# Reshaping a nanobody against a YlxR domain-containing protein

The target is a YlxR domain-containing protein from Tissierellia.

Target sequence: MRRCVVCMEGAPKNELLRIVKTDDGVVFDKSGKMNGRGAYVMKDEKCLLSPKLRDKLQAALKINIKNEDFEVLLDNIKKESE

Starting nanobody, numbered sequentially along the chain: EVQLVESGGGTVQPGGSLRLSCEVSGTISLIVFGGWDRQAPGKQRELVATIASNGWTYYADSVKGRFAISRDKDKNTVYLEMNNLKPEDTAVYYCDVAAYRRGTYDQIQSWGQGTQVTVSS

This is the structural model for those sequences.
Amino acid sequence: MRRCVVCMEGAPKNELLRIVKTDDGVVFDKSGKMNGRGAYVMKDEKCLLSPKLRDKLQAALKINIKNEDFEVLLDNIKKESE
Amino acid sequence: EVQLVESGGGTVQPGGSLRLSCEVSGTISLIVFGGWDRQAPGKQRELVATIASNGWTYYADSVKGRFAISRDKDKNTVYLEMNNLKPEDTAVYYCDVAAYRRGTYDQIQSWGQGTQVTVSS
Repeated sequence: MRRCVVCMEGAPKNELLRIVKTDDGVVFDKSGKMNGRGAYVMKDEKCLLSPKLRDKLQAALKINIKNEDFEVLLDNIKKESE
Repeated sequence: EVQLVESGGGTVQPGGSLRLSCEVSGTISLIVFGGWDRQAPGKQRELVATIASNGWTYYADSVKGRFAISRDKDKNTVYLEMNNLKPEDTAVYYCDVAAYRRGTYDQIQSWGQGTQVTVSS
């Protein structure tokens, strides 16, 4: 059980996407096994397309996300959700 | 400063159509998220639809198949096409935007404004 950083509701890990801080920015952790600080977001477009998403991720991961890295993250999450 | 101007509301009969517009004034480089909320009297504000910079869209279950969100690639404008309108769609509609402005990421919300949509027989 992990809590979504956008809606703050708890869910089983298989209902959440894990986003991990890396040296190069942030990435979607498809395997769930990447080392590092992670944040979870519901596999629900209501949370994934929230205008608050970026700020919530920055707070949870304690980083500043570059604009270009956030665009790449959005594209990768979209591909995974389709 | 950056401001939002909502328009396109009005009174229509059930089954009617309206197109809402949200124009973002000022200098912005990219709308990352554009969305519409609504609030009926005595109810909490609810998210109706969102569109992201990569074309990904979200719709609340109550409006799926009837509403379409889009944005104008030539303007800083987000649209909500509302078809087959029902009395329960009656509300004040608000635009919310997250955008890049000169390298910063800004959330821009409508305060006390909005556009009234009334669906009545």

Every structure and change in binding described here is a computed prediction, not a measurement.

## The CDR2 face and the CDR3 loop

What happens when the binder's CDR2 takes two larger aromatic side chains, T50F and Y58W?

Prediction: The pair is computed to be strongly unfavorable, so the starting nanobody remains the working design. Binder Thr50 rests against target Leu49, and binder Tyr58 against target Glu45, Lys46 and Leu49. The variant cannot be placed reliably on the target. Crowding around Leu49 is plausible, but either swap could be responsible.

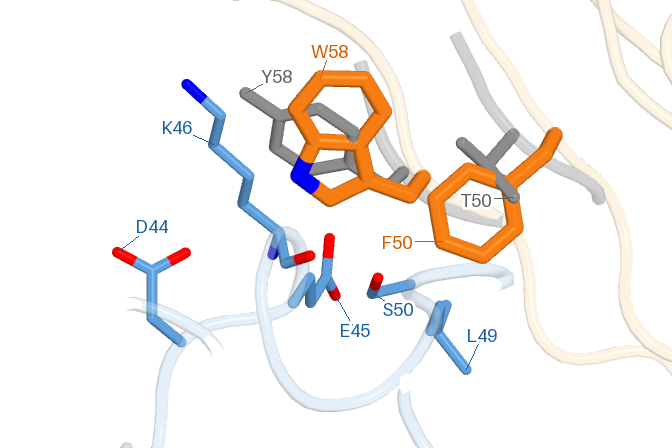
T50F and Y58W near target Glu45, Lys46 and Leu49, with old side chains gray, new ones orange and target residues blue. Dashes in these pictures mark polar contacts in a single prediction; the discussion ignores those that don't recur across predictions.

How does the binder fare with S53I in CDR2 and Q109E in CDR3?

Prediction: These swaps are predicted to strengthen binding, and both enter the working design. Binder Ser53 hydrogen-bonds to target Glu71, whereas Ile53 lies against it. Binder Gln109 has no lasting contact, but Glu109 meets target Pro51 and forms a salt bridge with target Lys52. The charge pairing may help offset hydrogen bonds lost from binder Asn54 and Trp56, though neither swap is tested alone.

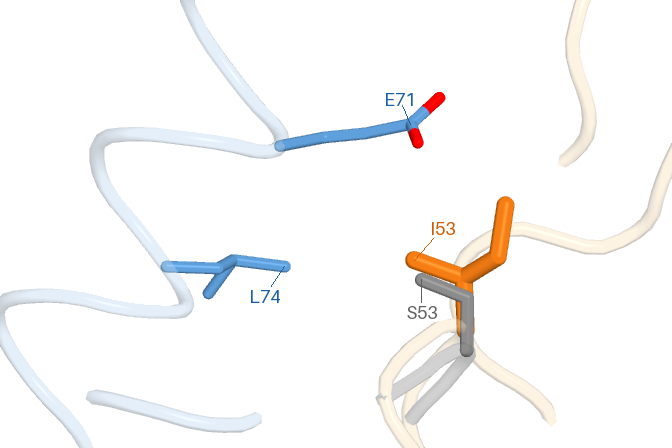
S53I beside target Glu71 and Leu74.

What comes of replacing two tyrosines, with Y58I in CDR2 and Y105H in CDR3?

Prediction: Computed binding is about the same, and neither swap is kept. Binder Ile58 preserves the tyrosine's contacts with target Glu45 and Lys46 and adds Leu49. Binder His105 retains the backbone hydrogen bond to target Arg54, reaches target Lys66 and Asn67, and bonds to the Asn67 backbone. Binder Tyr100 loses its own bond to that backbone, so gains and losses may cancel.

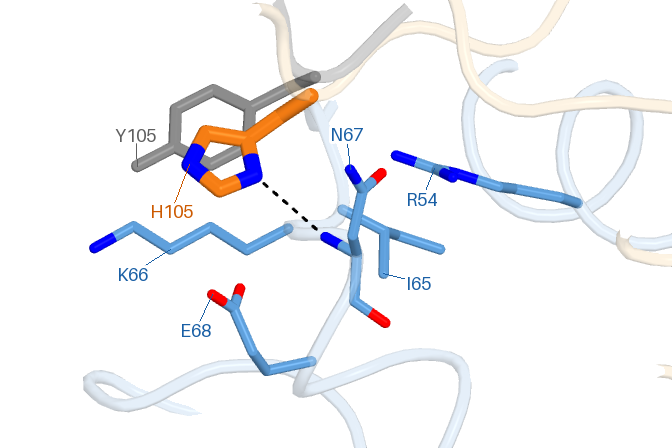
Y105H with target Arg54, Lys66 and Asn67.

What does removing a methyl group from CDR2, through A52G, do?

Prediction: It is predicted to destabilize the complex severely and is dropped. Binder Ala52 only grazes target Leu49, yet the glycine variant has no dependable bound position. The contacts do not explain so large an effect; glycine's flexibility may unsettle the loop.

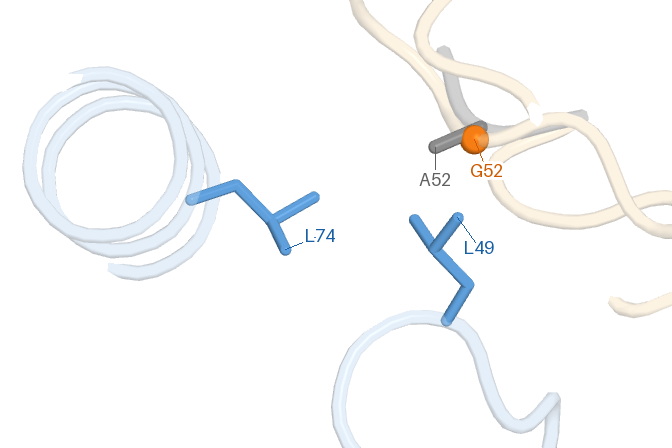
A52G overlaid on the earlier design's pose, near target Leu49 and Leu74.

How does a branched hydrocarbon side chain do in CDR3, as Y105I?

Prediction: The swap is computed to be highly unfavorable, and tyrosine stays. Binder Tyr105 makes a backbone hydrogen bond with target Arg54, while the isoleucine variant yields no trustworthy complex. Branching close to the backbone might distort the loop, or a wholly nonpolar group may suit these polar surroundings poorly.

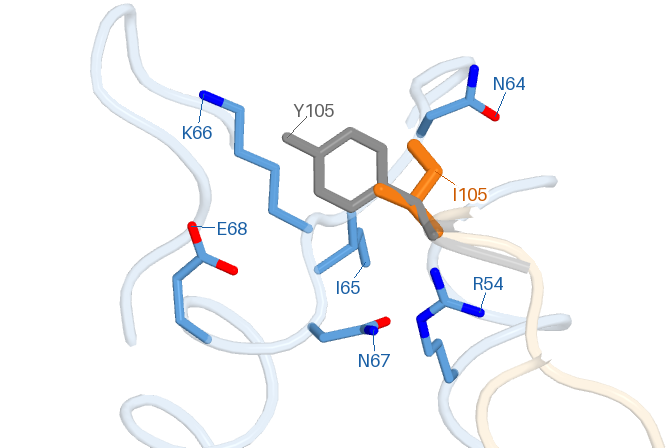
Y105I among target Arg54, Lys66 and Asn67.

## Around target Phe70, Leu49 and Pro51

What follows from V32K in CDR1 together with T50Y in CDR2?

Prediction: Binding is predicted to weaken sharply, and the working design stands. Binder Val32 contacts target Phe70, and binder Thr50 contacts target Leu49; after the swaps, the binder's placement is uncertain. A charge beside the phenyl ring could be costly, as could a bulky ring in threonine's place.

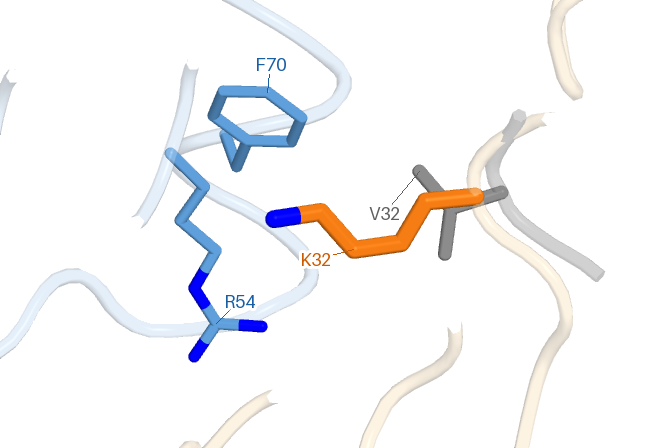
V32K laid onto the earlier design's pose, with target Arg54 and Phe70.

What if CDR2 takes Y58H while CDR3 takes E109L?

Prediction: The combination is predicted to destabilize the complex greatly and is set aside. Binder Tyr58 lies along target Glu45 and Lys46, and binder Glu109 pairs with target Lys52. Leucine cannot form that salt bridge, and histidine offers less surface than tyrosine, but no reliable structure emerges and the two effects cannot be separated.

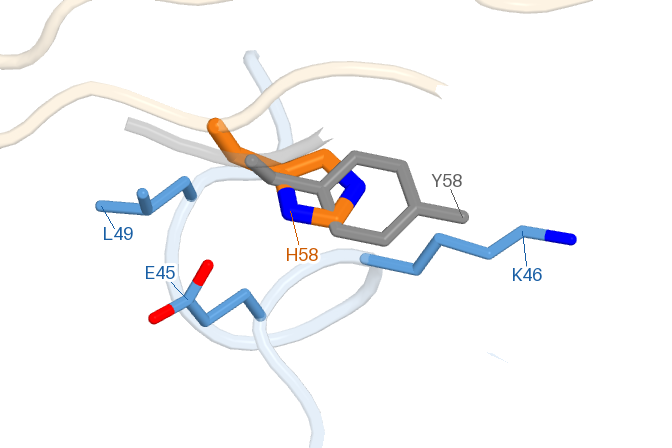
Y58H next to target Glu45, Lys46 and Leu49.

How does T50Y behave alongside the CDR3 swap D96R?

Prediction: This pair is computed to be very unfavorable, and neither swap stays. Binder Thr50 sits against target Leu49 and binder Asp96 just brushes target Pro51, while the variant's contacts cannot be assigned. Every round with an aromatic residue at binder position 50 has fared badly, which suggests limited room, although each included another swap.

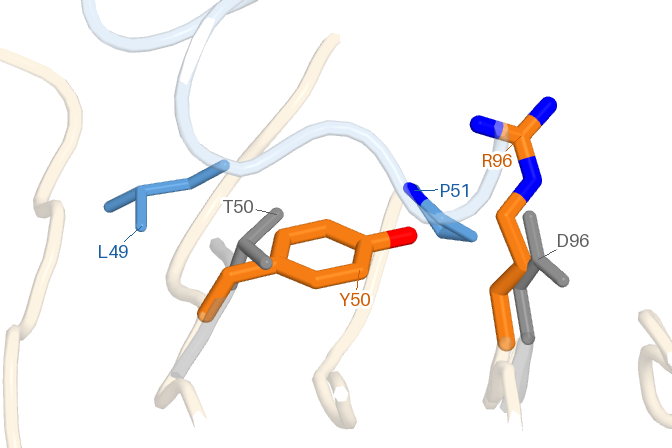
T50Y and D96R with target Leu49 and Pro51.

What does V32Y do on its own in CDR1?

Prediction: It is predicted to weaken binding, so valine remains. Binder Tyr32 keeps valine's contact with target Phe70 and extends to target Asn67. Meanwhile, binder Tyr100 loses its hydrogen bonds to target Glu71 and the Asn67 backbone. The larger ring may gain its contact at a neighbor's expense.

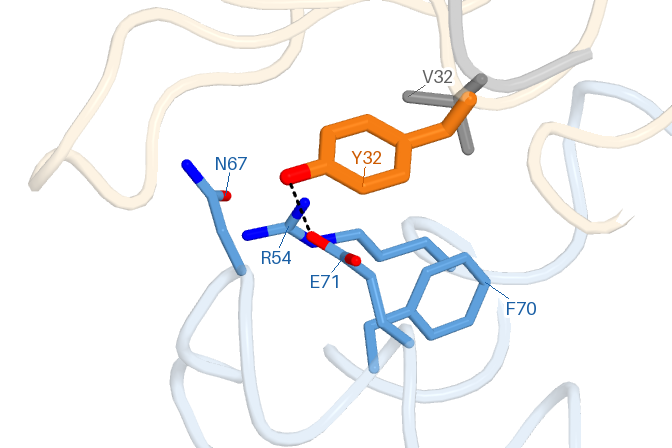
V32Y near target Asn67, Phe70 and Glu71.

What is the effect of F33Y in CDR1 with Y100R in CDR3?

Prediction: The swaps are computed to be deeply unfavorable and are discarded. Binder Phe33 nestles among target Leu49, Ser50, Pro51, Leu53, Phe70 and Leu74, and binder Tyr100 hydrogen-bonds to target Asn67 and Glu71. No convincing bound arrangement remains. Burying a hydroxyl in that mostly oily patch may be expensive, though the arginine could also be responsible.

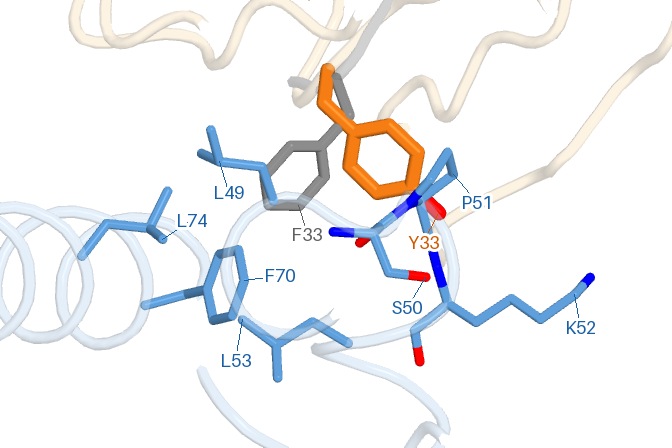
F33Y superimposed on the earlier design's pose, amid target Leu49, Pro51, Phe70 and Leu74.

## Binder Trp56 and its target helices

Where do W56H in CDR2 and E109V in CDR3 lead?

Prediction: They are predicted to weaken binding drastically, leaving the working design as it is. Binder Trp56 spans target Glu45, Leu48 and Leu49 on one helix and Ile77, Lys78 and Ser81 on another. Histidine probably cannot cover that surface, and valine cannot replace binder Glu109's salt bridge to target Lys52. Where this variant would sit is unclear.

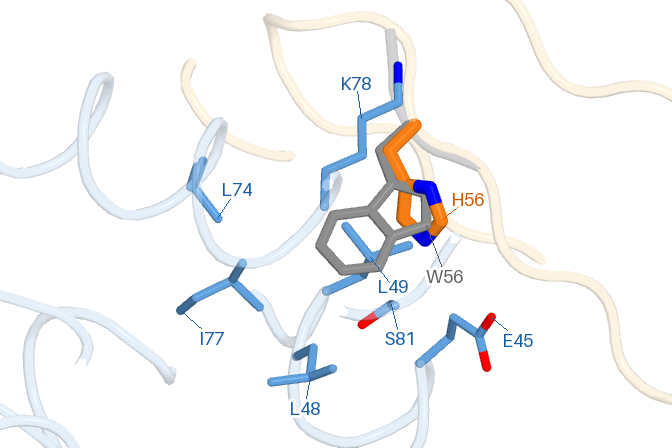
W56H on the earlier design's pose, with target Leu48, Leu49, Ile77 and Lys78.

What about W56Y and Y58R, both in CDR2?

Prediction: Together they are predicted to destabilize the complex severely, and both are dropped. Binder Trp56 and Tyr58 normally cover the target helix bearing Glu45 and Lys46, but the variant finds no well-defined fit. A smaller ring may leave a gap, and arginine may be repelled by target Lys46 despite the acidic residues nearby.

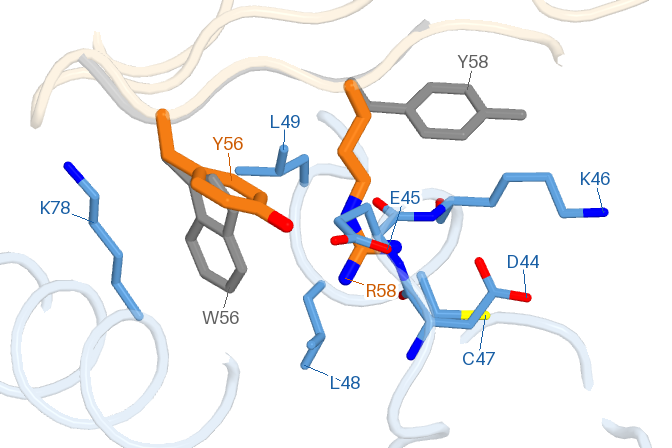
W56Y and Y58R overlaid on the earlier design's pose, near target Glu45, Lys46, Leu49 and Lys78.

## Around target Arg54 and Asn67

How do I53L in CDR2 and Y100I in CDR3 compare with the working design?

Prediction: The pair is computed to be roughly neutral and is not adopted. Binder Leu53 touches target Glu71, as isoleucine does. Binder Ile100 gives up tyrosine's hydrogen bonds to target Asn67 and Glu71 and leans on target Arg54 instead. A new salt bridge from binder Lys73 to target Glu71 may help compensate.

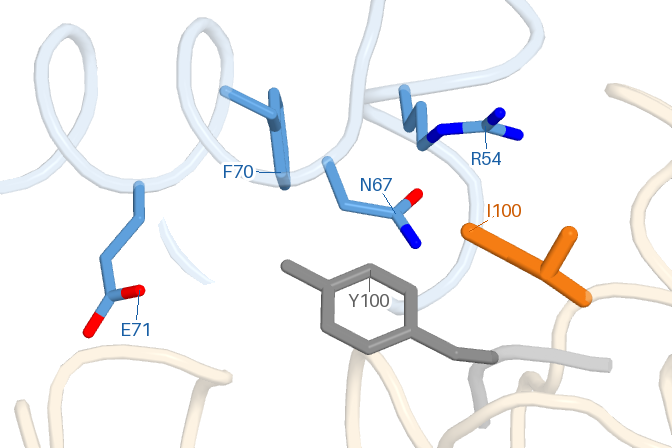
Y100I with target Arg54, Asn67, Phe70 and Glu71.

What happens with the adjacent CDR3 swaps Y105R and D106L?

Prediction: Binding is predicted to weaken greatly, so neither is retained. Binder Tyr105 has its backbone bond to target Arg54, which binder Asp106 only skims. The variant cannot be positioned with confidence. Adding a positive charge and removing a negative one beside that arginine could create repulsion.

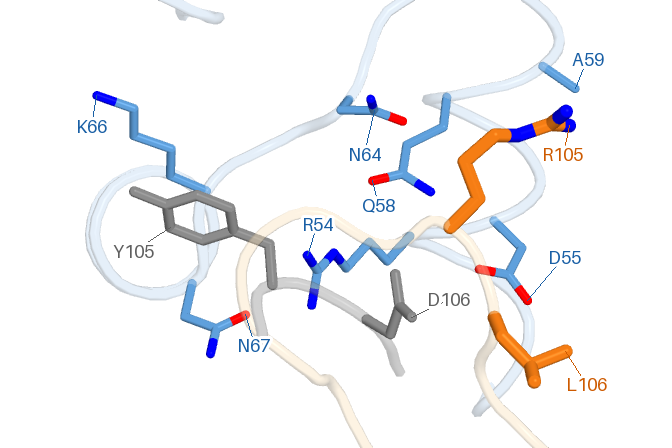
Y105R and D106L laid onto the earlier design's pose, near target Arg54, Asp55 and Lys66.

How does CDR3 respond to D96E with Y105L?

Prediction: The result is computed to be strongly unfavorable, and the working design is unchanged. Binder Asp96 lies at the fringe of target Pro51 and binder Tyr105 bonds to target Arg54, but their replacements give no dependable structure. Leucine echoes isoleucine at binder position 105, hinting that purely aliphatic groups fit poorly there, although the longer acid may contribute.

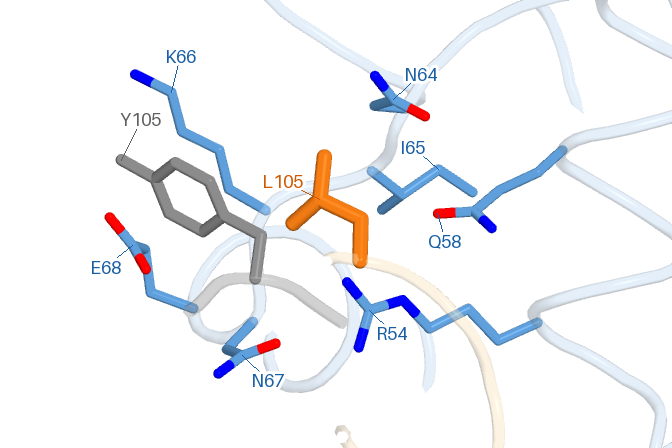
Y105L on the earlier design's pose, among target Arg54, Lys66 and Asn67.

What do Y58D in CDR2 and Y100H in CDR3 bring?

Prediction: They are predicted to destabilize the complex heavily and are left behind. Binder Tyr58 contacts target Glu45 and Lys46, and binder Tyr100 contacts target Asn67 and Glu71; the new interface is unresolved. Both positions have accepted isoleucine in paired swaps, so tyrosine itself seems dispensable. A short acid near target Glu45 is one possible problem.

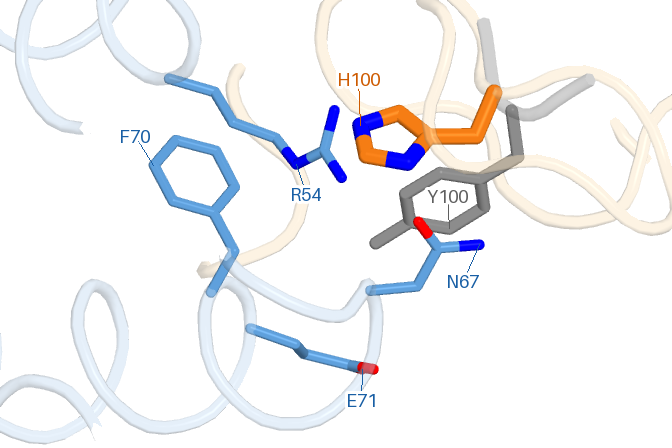
Y100H beside target Arg54, Asn67, Phe70 and Glu71.

What results from L30N and V32L, both in CDR1?

Prediction: The pair is computed to be favorable and joins the working design. Binder position 30 has no persistent target contact before or after, and binder Leu32 meets target Phe70 as valine does. Binder Asn54 and Trp56 gain contact with target Leu74, while binder Tyr100 loses its bond to the target's Asn67 backbone. Leucine may fill the space by Phe70 without tyrosine's bulk or lysine's charge, but the benefit cannot be assigned to one swap.

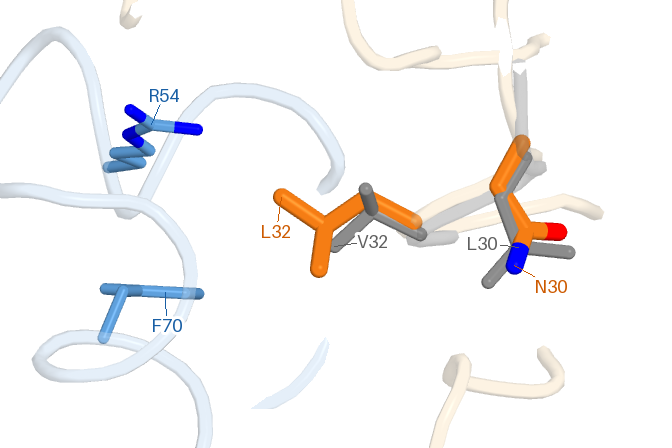
V32L and L30N with target Arg54 and Phe70.

What does an acidic side chain do in CDR3, as Y105D?

Prediction: It is predicted to stabilize the complex and is carried forward. Binder Asp105 keeps tyrosine's backbone bond to target Arg54 and its contact with target Lys66. It also touches target Asn67 and hydrogen-bonds to that residue's backbone, while binder Thr104 gains a backbone bond to Asn67. Histidine made similar contacts in a neutral paired round, so negative charge near target Arg54 and Lys66 may matter, though no salt bridge appears.

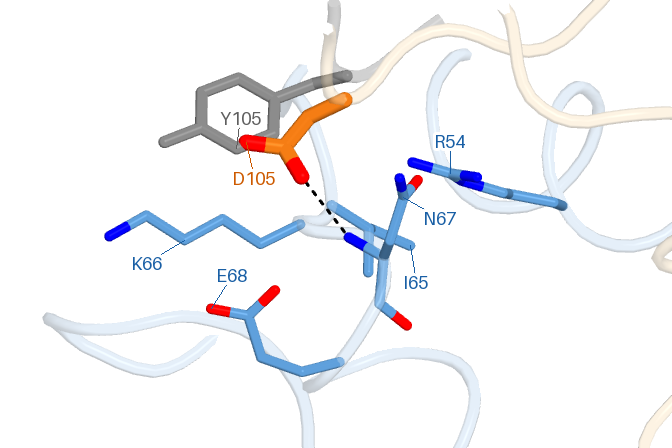
Y105D near target Arg54, Lys66 and Asn67.

## The base of CDR3 and target Pro51

What if two CDR3 acids become hydrophobic, through D96F and E109L?

Prediction: The swaps are predicted to strengthen binding, and both are kept. Binder Phe96 takes over aspartate's contact with target Pro51, and binder Leu109 joins it there, giving up the salt bridge to target Lys52. Binder Ala98 loses touch with the proline. Nonpolar cover for the proline ring may outweigh the lost charge pair. E109L fared very badly alongside Y58H, so the accompanying residues appear to matter.

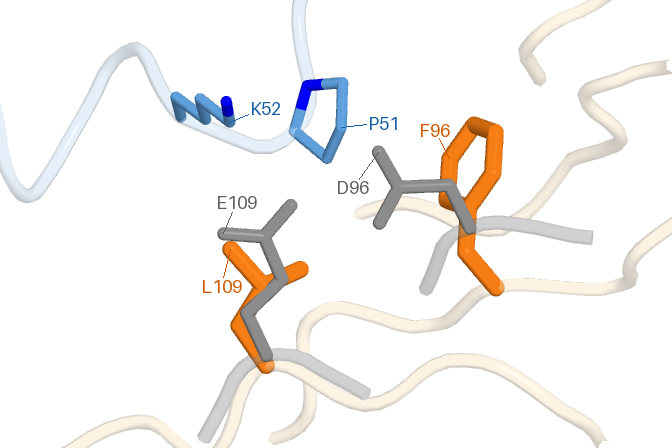
E109L and D96F beside target Pro51 and Lys52.

## The whole interface

The best design overall carries L30N, V32L, S53I, D96F, Y105D and Q109L, the last by way of glutamate. It is predicted to bind far more strongly than the starting nanobody, with a confidently modelled interface.

Final sequence: EVQLVESGGGTVQPGGSLRLSCEVSGTISNILFGGWDRQAPGKQRELVATIAINGWTYYADSVKGRFAISRDKDKNTVYLEMNNLKPEDTAVYYCFVAAYRRGTDDQILSWGQGTQVTVSS

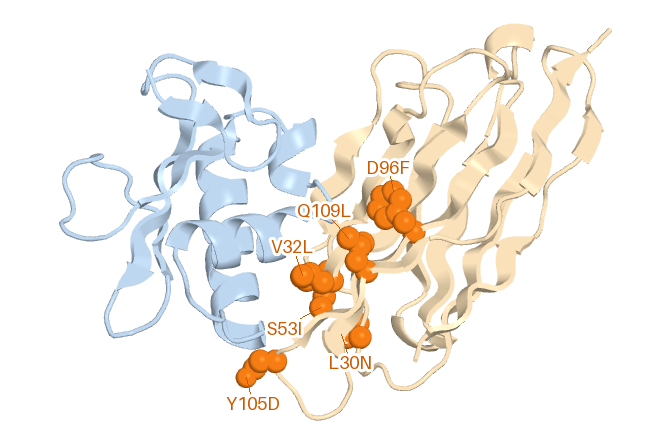
The final complex, with the target pale blue, the binder pale orange and side chains that differ from the start as orange spheres.

The predictions favor a hydrophobic center. Binder Leu32 and Phe33 cover target Phe70, binder Phe33 and Trp56 share target Leu49 and Leu74, and binder Phe96 and Leu109 together meet target Pro51. In the binder's CDR2, they favor keeping Thr50 and Ala52 small, with an aliphatic residue at 53 and tyrosine, or perhaps isoleucine, at 58.

Around that center, they favor polar partners: binder Asn54 for target Asp75, binder Gln107 for target Asp55, and binder Asp105 for the target's Arg54, Lys66 and Asn67 patch. Y105D is the only predicted gain isolated to one swap. Binder Tyr100 bonds to target Glu71 but appears replaceable in some settings.

Single swaps argue against glycine at binder position 52, isoleucine at 105 and, less strongly, tyrosine at 32. Paired swaps, where blame is less certain, caution against aromatics at 50, smaller rings at 56, lysine at 32, tyrosine at 33, charged residues, histidine or tryptophan at 58, and arginine or leucine at 105.